Engineer: The target is 3-hydroxyacyl-CoA dehydrogenase from Micrococcales, possibly just one domain of it. Its site is a surface of beta strands and adjoining loops, and the binder is a 65-residue minibinder.

Target sequence: MTNSSAAQRSSGNGPEPRGRPARCGAPDADSDFTYIRTSASELPDPERLLINLTRSVIEVLHGARDLEQLARWISEDVYQKLLMQTSIAARARMLKRQHPALPVVRIGRVHMQTPVDDVCEAVVMVQAGKARARAVAIRLEGIDRRWRATSIGVL

Starting binder: MNRLARIFLRLARFFASRSHRRFIRSVLRDLRDALSNDDEDEEVEELVEAVFRILDRSRRRRRRR

Structure prediction before any mutation:
Amino acid sequence: MTNSSAAQRSSGNGPEPRGRPARCGAPDADSDFTYIRTSASELPDPERLLINLTRSVIEVLHGARDLEQLARWISEDVYQKLLMQTSIAARARMLKRQHPALPVVRIGRVHMQTPVDDVCEAVVMVQAGKARARAVAIRLEGIDRRWRATSIGVL
Amino acid sequence: MNRLARIFLRLARFFASRSHRRFIRSVLRDLRDALSNDDEDEEVEELVEAVFRILDRSRRRRRRR
């Protein structure tokens, strides 16, 4: 189902930088540029996002979801890694003469910890179709009043 | 090596030394149950404890007095 209504898009993240500075808080020392870090206590409970991201990642890897649908929730590094993994998976399916299919994805328990104020680290139990149960590790960081996944790994 | 032990090591690498032991153990417990064909998990628990004990000593910079 294609749905364009959820895209409150604006050309704000387009090619036109309107550069407005005033980053208030202390910058993250590990960043080349500073985003505003947001405490986990100021953000919604991430559990629903973790479940949806996990399902979406599995669907992307199976060819049943467009990776671009996740772009606003993941870092550039995660996006590029998933793009490569998706391409590899698509090639493997072609060699096996398999079609993309929407797997039945069952989400199990979500394990979470908050190692520092603006980070949620989680492992989500998951099973796709008849495959063996797996775990997906996700690191979320609070940036610009949103959770964003800066690491995702299927274990 | 035990499949669960391999997953533990990948978890430890993914989350580094910031993980609490309780968090890792809860994940391993669920994975053990889900894998269900298992492998003795008490050895894995001992491995987990040993590794975190070593990492805690190294990472906390446990200054000798």

How do they meet?

Analyst: All structures and binding outcomes here are computed rather than measured. The binder lays two helices across the strands. From the first, R10 and L11 reach the target's C-terminal end, while F14 and F15 flank target A137. The connecting loop passes target Q113. Along the second helix, F23, V27, D30 and L31 cover the area around target H111, V123 and M125. Each variant is made from, and compared with, the best design so far, the incumbent.

Engineer: Is S26A, in the binder's second helix, likely to be harmful to binding?

Analyst: No, it is predicted to be neutral. Serine hydrogen-bonds to target H111, whereas alanine has no hydroxyl and only grazes the ring. That bond may be worth little, or alanine's preference for helices may offset its loss. The starting design remains the incumbent.

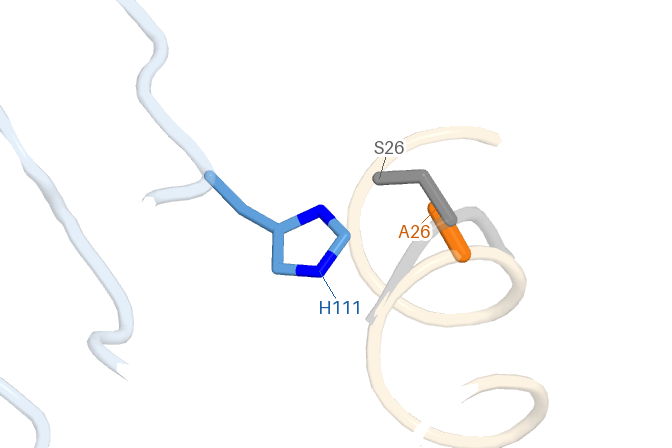
S26A beside target H111, with the old side chain in gray, the new one in orange and target residues in blue. Here and below, any dashes link polar atoms that lie close in one sampled model; a bond that most other predictions lack is treated as absent in the text.

Engineer: Gain, loss or no change from F15V, in the first helix?

Analyst: No change is predicted, so F15 stays. Its ring rests against target E121, V123 and A137, while the smaller valine only brushes Q113 and E121. Meanwhile, binder F14 trades target S151 and I152 for E121 and R139, a rearrangement that may compensate for the missing ring.

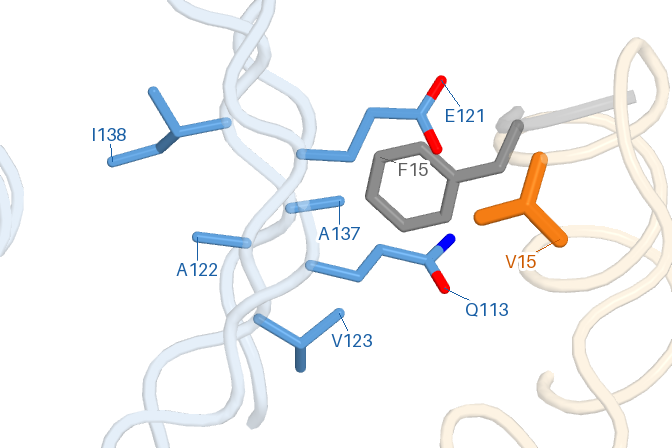
F15V with target Q113, E121, V123 and A137.

Engineer: How would you characterise the impact of F14L with F15Y on the bound state?

Analyst: Its predicted stability is essentially unaltered, and neither mutation is kept. F14 lies against target A137, I138, S151 and I152, but leucine finds no lasting contact. Y15 still meets target E121 and A137, and adds hydrogen bonds to the backbone of A122 and I138. A loss and a gain may cancel, though this variant cannot separate them.

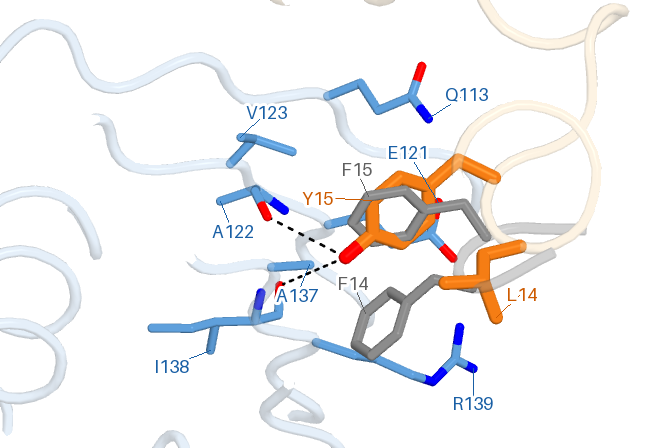
F14L and F15Y with target E121, A122, A137 and I138.

Engineer: Verdict on F23V, in the second helix?

Analyst: Detrimental, by prediction, so F23 stays. Its ring spans target H111, M112, Q113, A122 and V123. With valine, the binder cannot be placed reliably, so the new contacts are unknown. A short, branched side chain probably cannot cover so broad a patch.

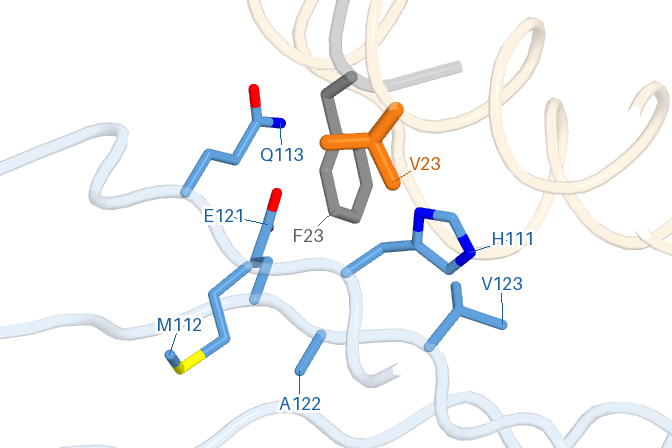
F23V with target H111, M112, Q113, A122 and V123.

Engineer: Is L35W, at the end of the second helix, likely to harm binding?

Analyst: No, it is predicted to be beneficial. Both side chains lean against target R132, but tryptophan also hydrogen-bonds to the backbone of A133, and binder L31 gains contact with target R134. The indole offers a broad face and an NH donor, which plausibly suit this target loop. This variant becomes the incumbent.

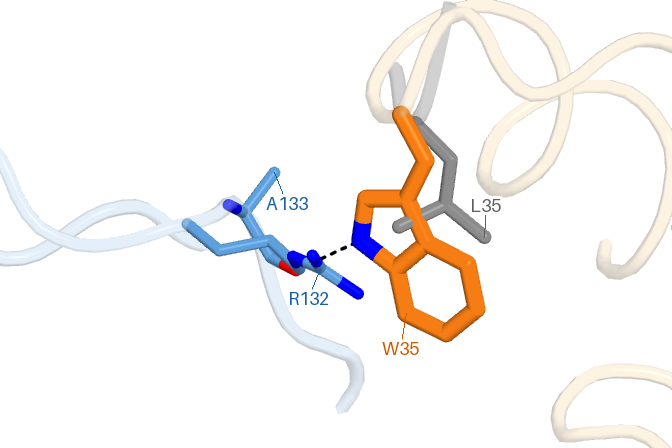
L35W with target R132 and A133.

Engineer: Gain, loss or no change from F23S?

Analyst: A predicted loss, and the incumbent stands. Serine hydrogen-bonds to target Q113 but gives up the ring's packing across the strands. The binder's S19 and H20 also lose their hydrogen bonds to Q113, and F15 leaves target A137. A small polar contact seems a poor exchange for that coverage.

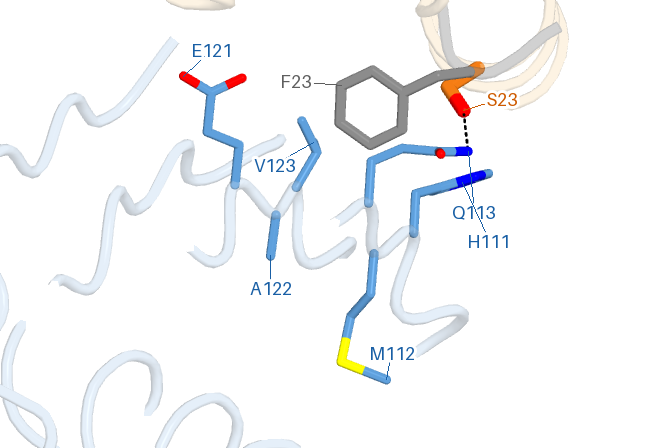
F23S with target H111, M112, Q113 and V123.

Engineer: What do R18T, in the connecting loop, and S26P together do to the bound state?

Analyst: The modelled bound state is greatly stabilised. R18 only skims target Q113, P115 and V116. Threonine nestles against P115 and E121, hydrogen-bonds to E121, and bonds through its backbone to Q113, while binder S19 and H20 lose their bonds to Q113. P26 gives up serine's bond to target H111.

The loop may sit more snugly, and proline may constrain the nearby backbone, but neither mutation can take the credit alone. Both enter the new incumbent.

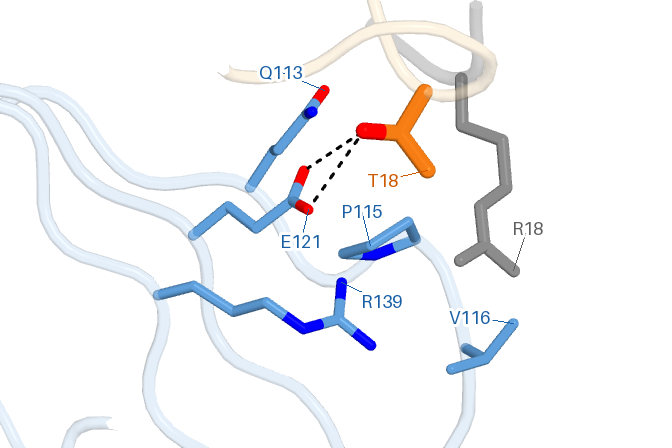
R18T with target Q113, P115, V116 and E121.

Engineer: Verdict on R3Y with V27M, one in each helix?

Analyst: Strongly detrimental in the prediction, so both are dropped. R3 touches target R132 despite their like charges, and V27 sits against target H111 and V123. The variant has no dependable bound arrangement. The longer methionine might crowd the strands, but the tyrosine could also be responsible.

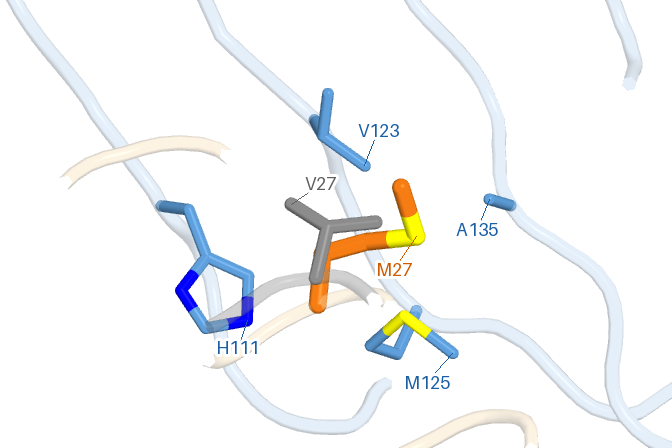
V27M with target H111, V123, M125 and A135.

Engineer: Is F23L likely to be harmful to binding?

Analyst: Yes, it is expected to be harmful, and F23 stays. Leucine still reaches target H111, M112, Q113, E121 and A122, but misses V123, and binder T18 loses its backbone bond to Q113. Taken with valine and serine, this suggests the patch needs the size and flat shape of the ring as well as a nonpolar surface.

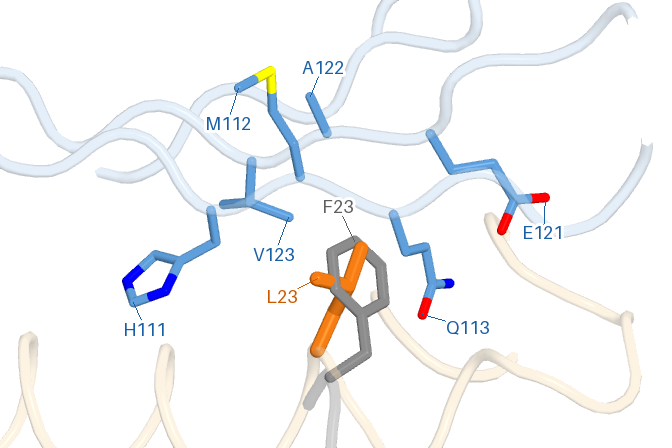
F23L with target H111, Q113, E121 and V123.

Engineer: Gain, loss or no change from F14I?

Analyst: A large predicted loss, so it is discarded. In the incumbent, F14 covers target A137, I138, S151, I152 and G153, whereas isoleucine reaches only A137. Binder T18 also loses its packing and its backbone bond to target Q113. Small residues such as alanine and glycine leave a shallow surface that a flat ring probably fills better.

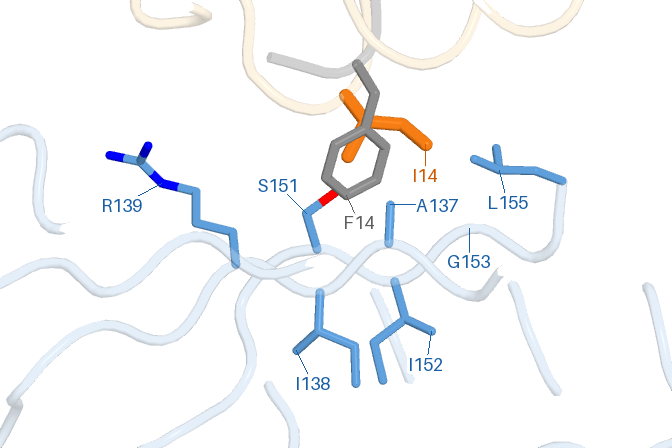
F14I with target A137, I138, S151, I152 and G153.

Engineer: How would you characterise the impact of R10E, in the first helix, on the bound state?

Analyst: It is predicted to be greatly destabilised, so R10 stays. Glutamate keeps the contact with target L155 but loses arginine's hydrogen bond to the backbone of V154. Binder T18 also loses its bonds to target Q113 and E121. A carboxylate cannot donate to a backbone carbonyl, and the target's nearby C-terminus may repel it.

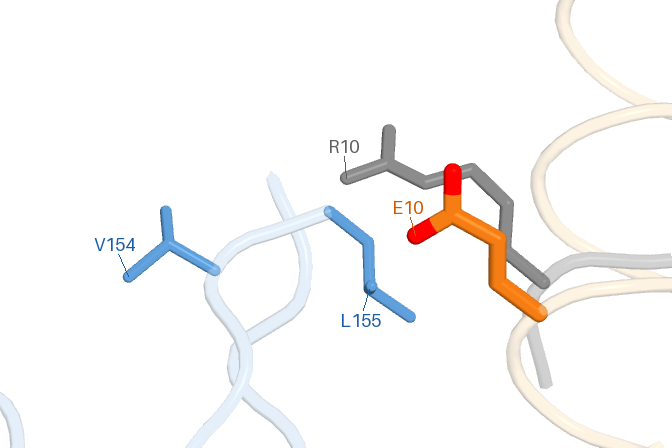
R10E with target V154 and L155.

Engineer: Verdict on D30Q, in the second helix?

Analyst: Strongly detrimental, as computed, and it is not kept. D30 forms a salt bridge with target R109, hydrogen-bonds to H111 and rests against M125. Glutamine is longer and uncharged, and the variant yields no trustworthy placement. Either the missing charge or the extra length could upset this polar cluster.

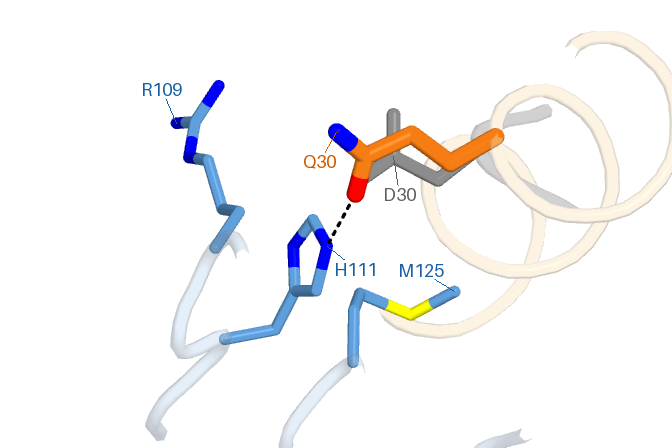
D30Q with target R109, H111 and M125.

Engineer: Is F14V likely to harm binding?

Analyst: Yes, the predicted harm is large, and F14 stays. Of the ring's contacts, valine retains only target A137 and S151. Binder R10 loses its bond to target V154 and sits near the like-charged R134, while binder T18 loses its backbone bond to target Q113. As with isoleucine, a beta-branched replacement seems to unsettle contacts well beyond its own patch.

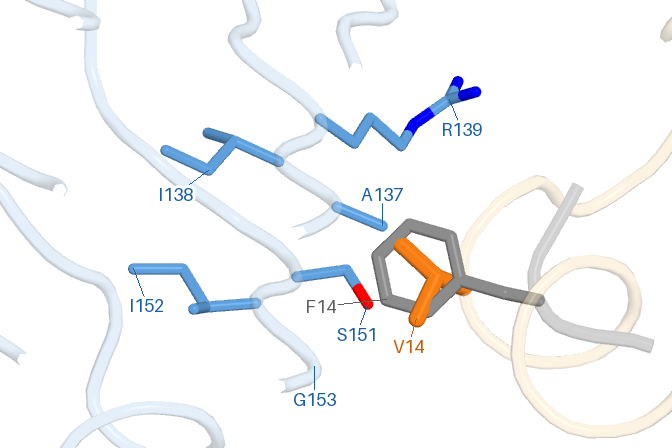
F14V with target A137, I138, S151, I152 and G153.

Engineer: Gain, loss or no change from S36G, in the loop after the second helix?

Analyst: A predicted gain, making this variant the incumbent. Neither serine nor glycine holds a lasting contact with the target, so the contacts do not explain it. Glycine allows backbone angles that other residues disfavor, which might ease the turn after binder W35.

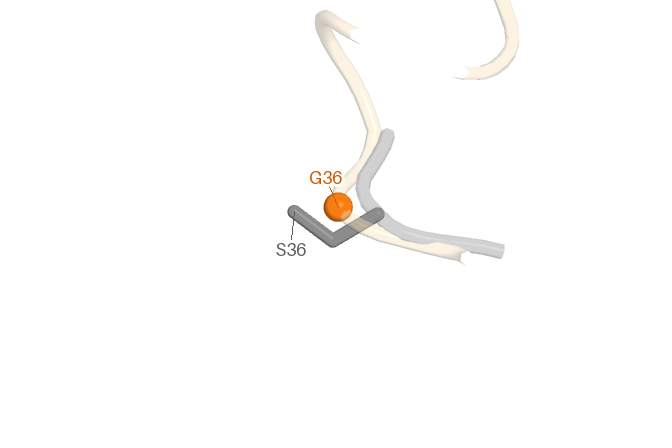
S36G, with no target residue close enough to be drawn.

Engineer: How does D30N affect the bound state?

Analyst: The modelled bound state is greatly destabilised, so D30 stays. The binder has no reliable placement from which to read new contacts. Asparagine is about the size of aspartate but cannot form its salt bridge with target R109. Since glutamine also fares badly, lost charge is the likeliest shared cause.

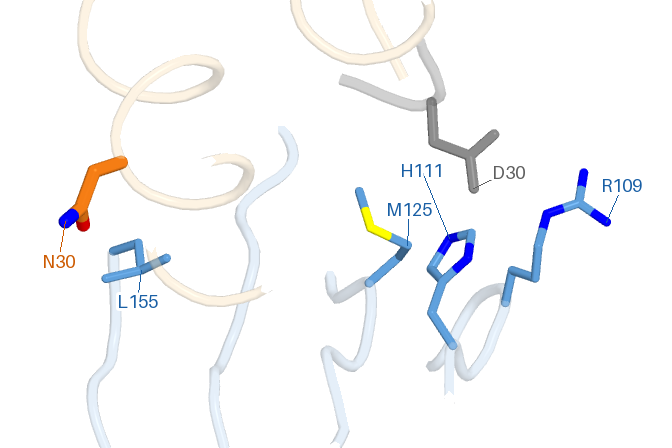
D30N, laid onto the earlier design's pose, with target R109, H111 and M125.

Engineer: Verdict on W35F?

Analyst: Neutral, by prediction, so W35 is retained. Phenylalanine still lies against target R132 but loses the bond to the backbone of A133, and binder L31 loses contact with target R134. Tryptophan's advantage over leucine may therefore owe more to an aromatic face beside arginine than to the hydrogen bond.

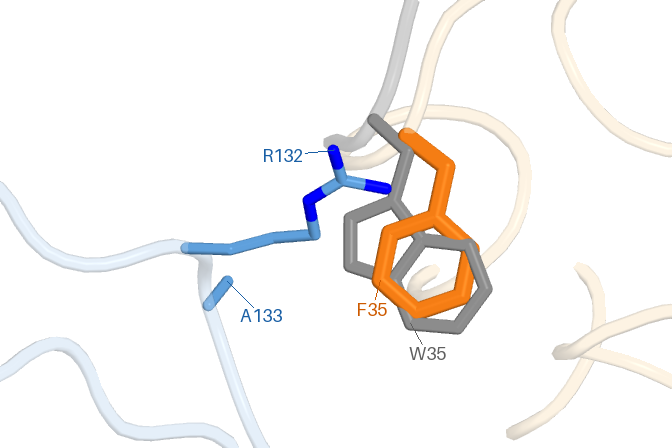
W35F with target R132 and A133.

Engineer: Is H20T, in the connecting loop, likely to be harmful to binding?

Analyst: No, it is expected to be neutral, and the incumbent stands. Histidine hardly reaches target Q113, while threonine hydrogen-bonds to it. The new bond may do little more than replace bonds that both groups would otherwise make with water.

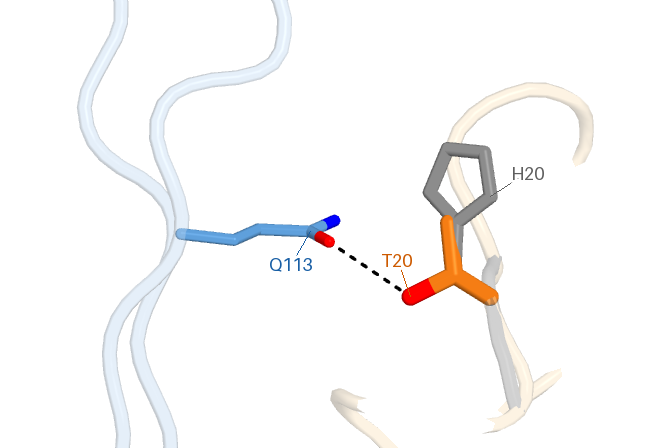
H20T with target Q113.

Engineer: Gain, loss or no change from R3H?

Analyst: No change is predicted, so R3 stays. Histidine replaces a like-charge contact with target R132 by a hydrogen bond. That looks favorable, but flexible arginines at the edge of an interface may be screened by water, leaving little repulsion to relieve.

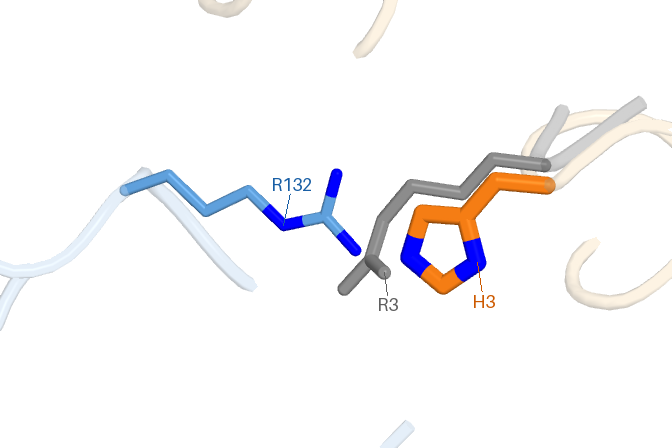
R3H with target R132.

Engineer: Which design is best overall?

Analyst: The incumbent carrying R18T, S26P, L35W and S36G. It is predicted to bind far better than the starting design, and its interface is modelled with confidence.

Final binder: MNRLARIFLRLARFFASTSHRRFIRPVLRDLRDAWGNDDEDEEVEELVEAVFRILDRSRRRRRRR

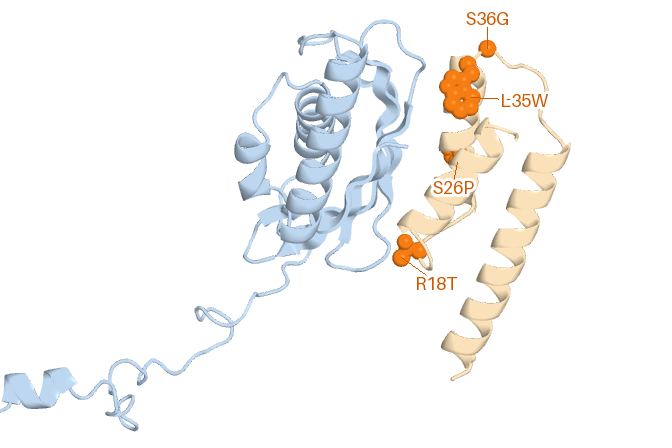
The whole final complex, with the target in pale blue, the binder in pale orange and the side chains that differ from the start as orange spheres.

Engineer: What does this target want from a binder?

Analyst: The predictions favor aromatic rings on the strands: binder F23 across target H111 and V123, and F14 over target A137 and G153. Around them, they favor a negative charge at binder position 30, facing target R109, and arginine at position 10, donating to the backbone of target V154.

They also favor an aromatic residue at binder position 35 beside target R132, followed by glycine at 36. Binder T18, against target Q113 and E121, is favored in combination with P26. Binder positions 3, 15 and 20 tolerate the single mutations tried, and an added hydrogen bond does not by itself promise a gain.

The predictions argue against shrinking F23, neutralising D30, reversing the charge of R10 or combining R3Y with V27M. They also argue against beta-branched residues at position 14, where leucine is tolerated in the one setting tried, alongside Y15.